Mutating a minibinder against an AraC family regulator

Target, an AraC family transcriptional regulator from Alcanivoracaceae (possibly a single domain): MTQIQHDNHRARRLRDEAGNEPASGRESWGGQPLVVRLWGGISGRPHDLWLAACRLIDLQLAHPGLDAAFIAARLGCSRATLYRAFADRDLAVAGYIREQRLQRVWCLLHSLPASVPIAEVARRCGFLDSTSFSRLFRRRFGVRARDVRAGG

Starting binder, 68 residues: MSREDRAFPLALQYARLLDELAKFGASLEELEKALEKNKALLKESGSKNVERYEKEIEEAYEEAKAKQ

Backbone model:
């Protein structure tokens, strides 16, 4: 298992480093992650603060330090500006991040084999505390994560 | 939140789901089923950019599959 498929001859390899995986070299399937290509190829370029925030949140979702300050710093805006962009859409930044994480776990649990531990799925989605995750998941979806794996 | 405001995060989430499934060892068959679900969900979003998002995701997926 090689950690490094980074190739700096073209700008292509820097994308693996930029946000999807640790620099320790998890390879994405087929070279580049689909999400990196989607960002590079889809209209709705990051001139819009909302779109740029959505991209950054997706890229950094597993990072435990992901919060409004992190996002504002990376996007070059004030936290107040970021809060307004979310409030204009009836959202709070922290709540949006939590919802994205919960939705990611929900989708993965419905698609992955039961042999993949729930704790590992949650950790990959940015949940470091198993007790907090379980409470949040049940509150959000009305069932326990293990019940999703059991078909329902 | 507008249709377009919802559509882009949804497209990102589904592309990321495919990437995560591959990392967890999903078969090509499972990945193709997930791709078809992404297309259906994106279509339901109502965004005018749905066809572009679908095309970009499908092209990226086919390029990745061809390199395996």
């Amino acid at each position: 298992m090689t950690q490094i498929q980074h190739d700096n001859h073209r700008a292509r390899r820097l994308r693996d480093e930029a946000g999807n995986e640790p620099a320790s070299g998890r390879e994405s399937w087929g070279g580049q992650p689909l999400v990196v290509r989607l960002w590079g190829g889809i209209s709705g370029r990051p001139h819009d603060l909302w779109l740029a925030a959505c991209r950054l949140i997706d890229l950094q979702l597993a990072h435990p330090g992901l919060d409004a300050a992190f996002i504002a710093a990376r996007l070059g805006c004030s936290r107040a500006t970021l809060y307004r962009a979310f409030a204009d859409r009836d959202l709070a930044v922290a709540g949006y991040i939590r919802e994205q994480r919960l939705q990611r776990v929900w989708c993965l649990l419905h698609s992955l084999p039961a042999s993949v531990p729930i704790a590992e799925v949650a950790r990959r989605c940015g949940f470091l505390d198993s007790t907090s995750f379980s409470r949040l998941f049940r509150r959000r979806f009305g069932v326990r994560a293990r019940d999703v794996r059991a078909g329902g | 939140m507008s249709r377009e405001d919802r559509a882009f995060p949804l497209a990102l989430q589904y592309a990321r789901l495919l990437d995560e499934l591959a990392k967890f060892g999903a078969s090509l068959e499972e990945l193709e089923k997930a791709l078809e679900k992404n297309k259906a969900l994106l279509k339901e979003s109502g965004s005018k950019n749905v066809e572009r998002y679908e095309k970009e995701i499908e092209e990226a997926y086919e390029e990745a599959k061809a390199k395996q």

The binder's first helix initially lay along a mostly helical site, from target Trp50 and Arg89, past Cys54 and Asp58, to Leu108, Leu112 and Arg124. Nothing was measured experimentally; all structures and binding effects were computational predictions.

Step 1 mutated binder alanine 11 to arginine, and predicted binding weakened. Ala11 had only grazed target Leu38, perhaps leaving little room for a long, charged side chain. The variant could not be placed reliably and was dropped.

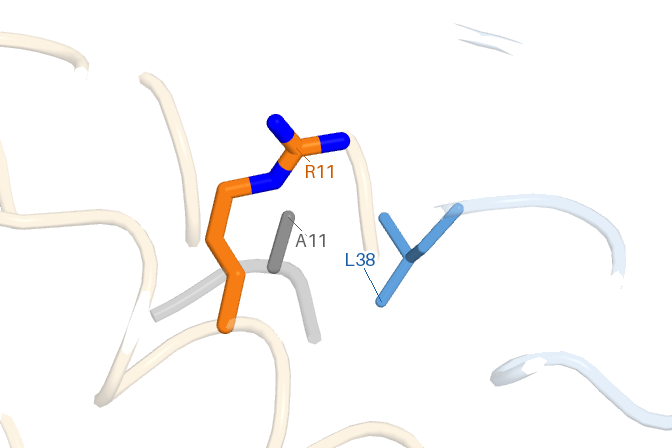
Alanine 11 to arginine near target Leu38, with the old side chain gray, the new one orange and target residues blue. These views use one predicted model apiece and draw its polar contacts as dashes; the discussion ignores those that don't recur across predictions.

Step 2 combined aspartate 5 to serine, glutamate 54 to glutamine and alanine 60 to isoleucine, which disfavored binding in the model. Binder Asp5 had formed a salt bridge with target Arg89, which serine cannot do. Binder Ala60 had rested on target Arg37, while Glu54 had no lasting partner. With no dependable pose, the cause stayed open.

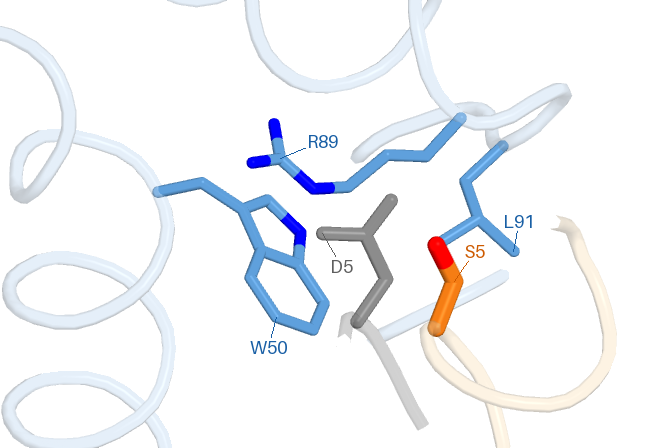
Aspartate 5 to serine beside target Trp50 and Arg89.

In step 3, with leucine 12 to lysine and leucine 18 to alanine, computed binding deteriorated. Binder Leu12 had nestled against target Cys54, Arg55 and Asp58, and Leu18 against target Leu34. Losing either hydrophobic contact could have hurt, though the new placement was uncertain.

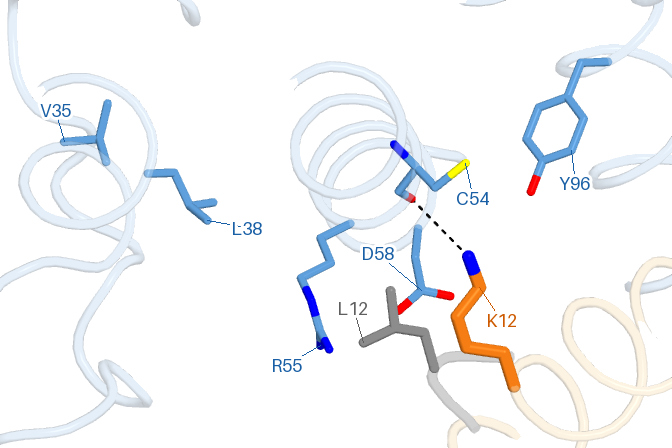
Leucine 12 to lysine near target Cys54, Arg55 and Asp58.

Step 4 made arginine 16 to methionine and tyrosine 53 to arginine, and the binder was expected to bind far worse. Methionine could not keep Arg16's salt bridge with target Asp58, and the ring that had leaned on target Ile42 was gone. No trustworthy pose emerged, so the starting design remained the best so far.

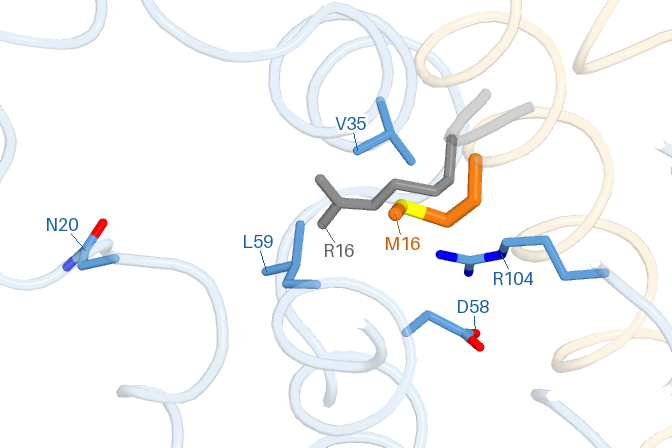
Arginine 16 to methionine near target Val35, Asp58 and Arg104.

Step 5, aspartate 5 to glutamate with phenylalanine 24 to methionine, gave a variant predicted to associate far more readily. Binder Glu5 kept the salt bridge to target Arg89 but let go of Trp50. Met24, like Phe24, touched target Leu112 and Arg124, but traded Val116 for Leu108 and Val121, perhaps because a flexible chain fitted that patch better. The binder shifted, leaving target Ile42 and bringing its Gln13 onto target Arg104. Both mutations were kept, their shares of the gain unknown.

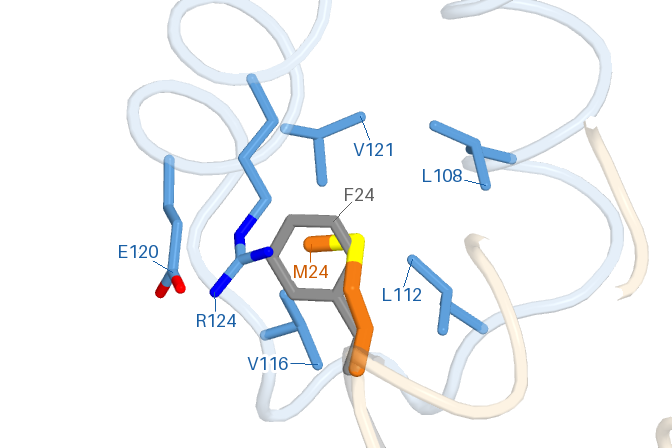
Phenylalanine 24 to methionine among target Leu108, Leu112, Val121 and Arg124, with the old binder overlaid on the new pose.

Step 6 was arginine 16 to serine alone, and predicted binding strengthened. Binder Arg16 had paired with target Asp58 but also sat near the positive target Arg104. In a shifted pose, Ser16 hydrogen-bonded to Asp58. It probably helped by keeping a polar link without the repulsion, which methionine could not have done. The serine was carried forward.

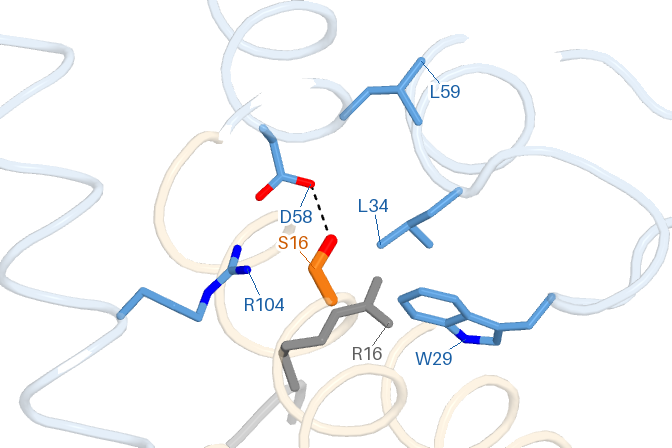
Arginine 16 to serine near target Asp58 and Arg104.

Applied to the best design so far, step 7 (leucine 17 to valine, asparagine 38 to leucine and leucine 41 to glycine) favored binding in the model. Binder Val17 kept target Cys107 but lost Leu108, as did Met24. Binder Leu38 brushed Cys107, and position 41 still had no stable contact. The binder moved, and its Lys37 gained a hydrogen bond to the backbone of target His110, possibly contributing to the gain. All three mutations were kept.

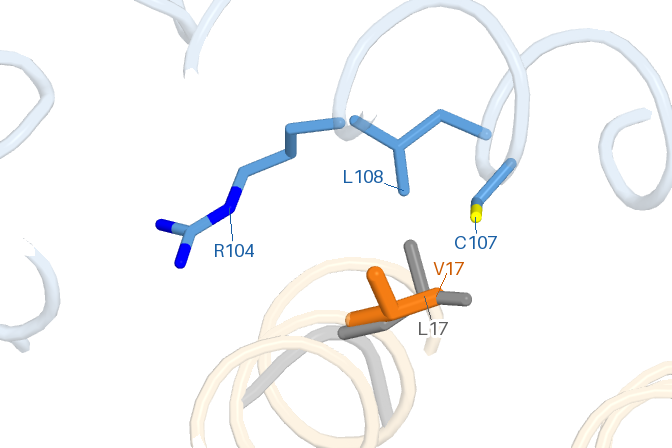
Leucine 17 to valine near target Cys107 and Leu108, with the old binder overlaid on the new pose.

After step 8, lysine 23 to arginine with arginine 52 to isoleucine, computed binding remained comparable. Binder Arg23 sat near the like-charged target Arg124, which lysine had scarcely reached. Ile52 exchanged a hydrogen bond to the backbone of target Asp16 for packing on target Leu38, and binder Glu56 moved onto target Leu34 and Val35. Gains and losses may have cancelled; neither mutation was kept.

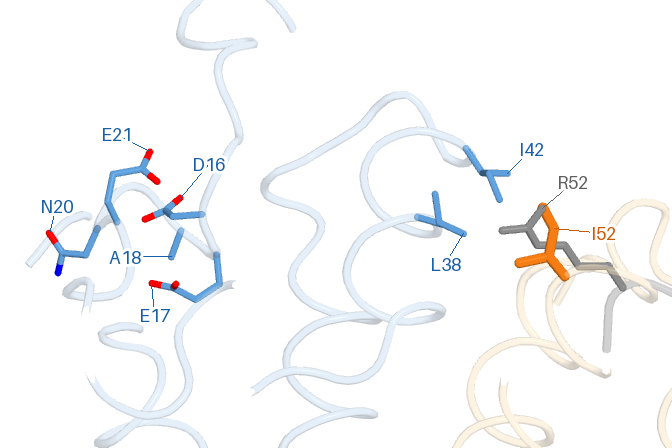
Arginine 52 to isoleucine near target Asp16 and Leu38.

With glutamate 30 to threonine and glutamate 59 to aspartate in step 9, the binder was expected to bind about equally well. Binder Thr30 settled on target Ser111, which glutamate had only skimmed. The shorter Asp59 lost the salt bridge to target Arg13, suggesting that this link was dispensable or compensated. The pair was set aside.

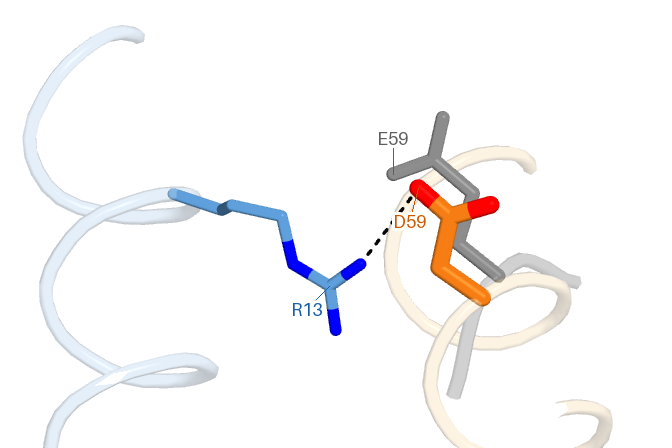
Glutamate 59 to aspartate beside target Arg13.

Step 10 combined lysine 23 to arginine, methionine 24 to serine and arginine 52 to lysine, and the variant was predicted to associate far less readily. The binder took a different pose, with Arg23 and Lys52 making only glancing contacts. Ser24 hydrogen-bonded to target Arg124 but gave up Leu112 and Val121. That lost hydrophobic packing was a plausible cause, though not isolated.

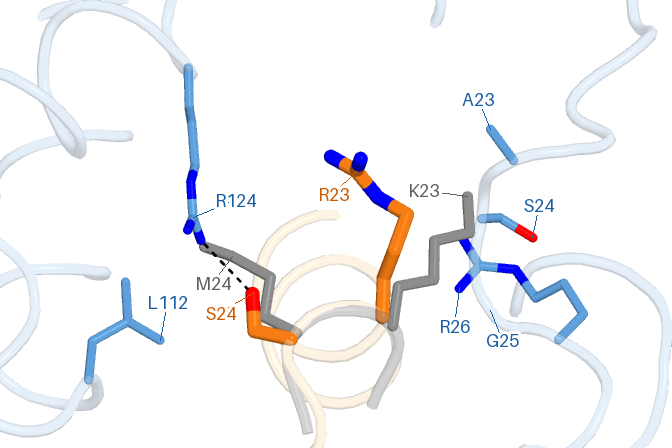
Methionine 24 to serine and lysine 23 to arginine, with target Arg26, Leu112 and Arg124 and the old binder overlaid on the new pose.

For step 11, tyrosine 53 to asparagine with glutamate 63 to isoleucine, predicted binding fell sharply. Binder Glu63 had formed a salt bridge with target Arg10, whereas Ile63 found no partner in the shifted pose. Position 53 touched the target only faintly before and after, so the lost charge pair seemed the likelier explanation.

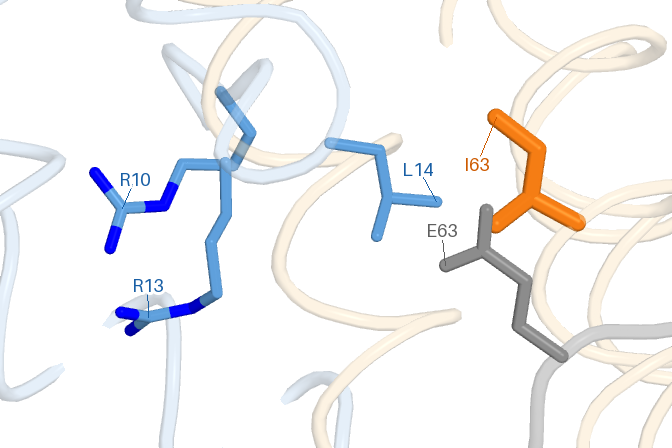
Glutamate 63 to isoleucine near target Arg10, Arg13 and Leu14.

Step 12, leucine 38 to alanine, was binding-neutral in the model. The binder lost its faint touch on target Cys107, while its Glu5 picked up target Trp50. Leucine's bulk apparently mattered little, but with no gain it stayed.

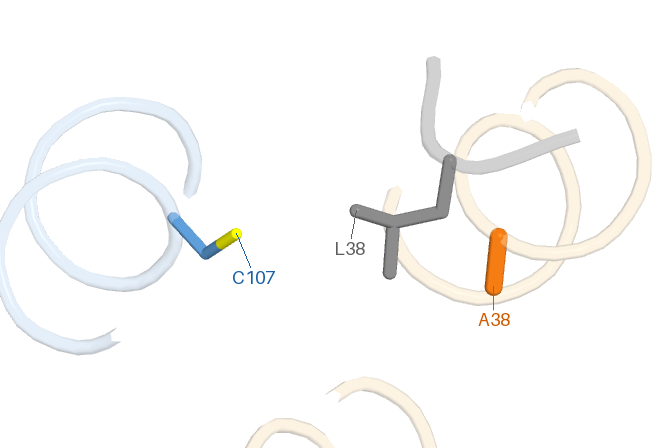
Leucine 38 to alanine near target Cys107.

After methionine 24 to arginine and glutamate 63 to serine in step 13, computed binding deteriorated greatly. In a new pose, binder Arg24 still touched target Leu112 but lost Val121 and put positive charge beside target Arg124. Ser63 lacked the salt bridge to target Arg10. Either change could have been responsible.

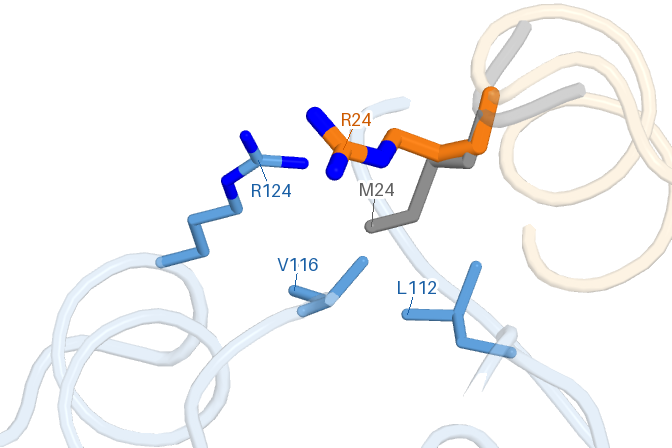
Methionine 24 to arginine near target Leu112 and Arg124, with the old binder overlaid on the new pose.

With arginine 52 to glutamate alone in step 14, the binder was expected to bind far worse. The hydrogen bond to the backbone of target Asp16 vanished, and the binder sat differently, with Glu52 out of contact. Since isoleucine had been tolerated, repulsion from target Asp16 and its acidic neighbors seemed a better explanation than the missing bond.

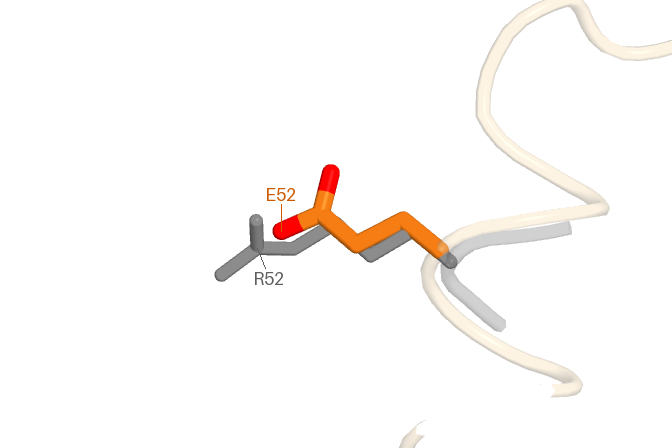
Arginine 52 to glutamate, with the old binder overlaid on the new pose and no target residue near enough to draw.

Step 15, arginine 52 to lysine with glutamate 56 to leucine, gave a variant predicted to associate about as readily as the best design so far. Binder Lys52 moved to target Ile42, Leu56 lay on target Leu38 instead of Leu14, and binder Glu59 paired with target Arg37. The third helix seemed able to find substitute partners. Neither mutation was kept.

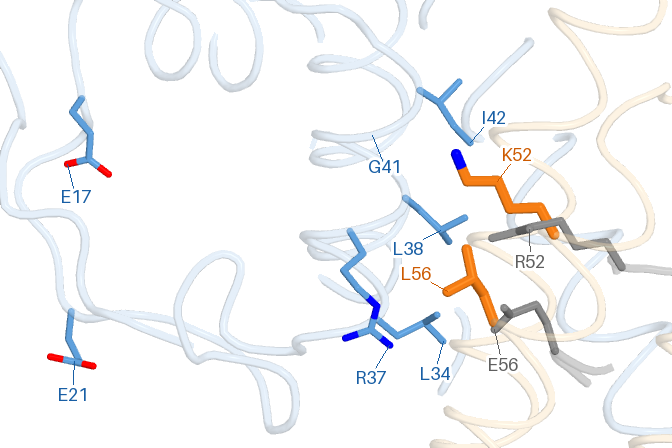
Arginine 52 to lysine and glutamate 56 to leucine near target Leu34, Arg37, Leu38 and Ile42.

In step 16, lysine 48 to glutamate, predicted binding strength held. Neither side chain at this binder loop position engaged the target consistently, which probably made the charge reversal harmless. It was not adopted.

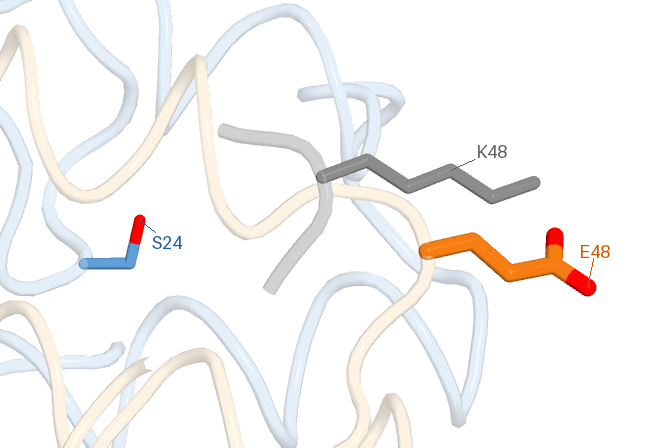
Lysine 48 to glutamate near target Ser24.

The best design overall came from step 7 and carried Glu5, Ser16, Val17, Met24, Leu38 and Gly41. Its interface was confidently modelled, and its predicted binding was far better than at the start.

Final sequence: MSREERAFPLALQYASVLDELAKMGASLEELEKALEKLKAGLKESGSKNVERYEKEIEEAYEEAKAKQ

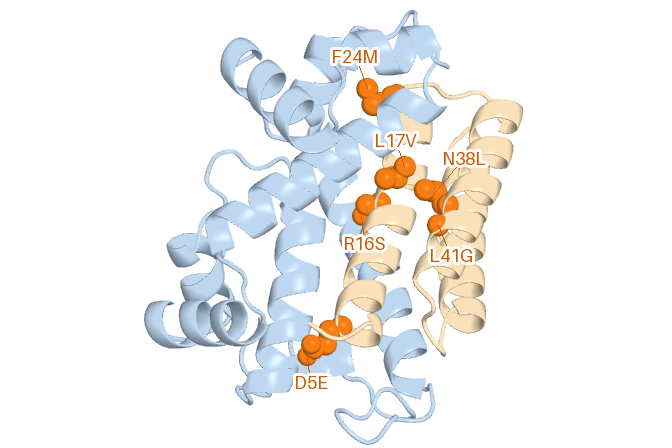
The final complex, with the target pale blue, the binder pale orange and side chains that differ from the start as orange spheres.

The predictions favored a first helix with an acid at binder position 5 for target Arg89, hydrophobic Phe8, Pro9 and Leu12 around target Cys54, and a small hydrogen-bonding residue at 16 for target Asp58. Further along, binder Gln13 and Glu20 met target Arg104 and Arg124, while Val17, Leu21 and Met24 covered the hydrophobic patch of target Cys107, Leu108, Leu112 and Val121. On the third helix, they favored an acid at 63 facing target Arg10 and a basic or hydrophobic residue at 52.

They disfavored arginine at binder positions 11 and 16 and glutamate at 52, each tested alone. Lysine at 12, serine or arginine at 24, and loss of the acid at 5 or 63 also looked unfavorable, though only in combinations. Positions 38 and 48 tolerated change.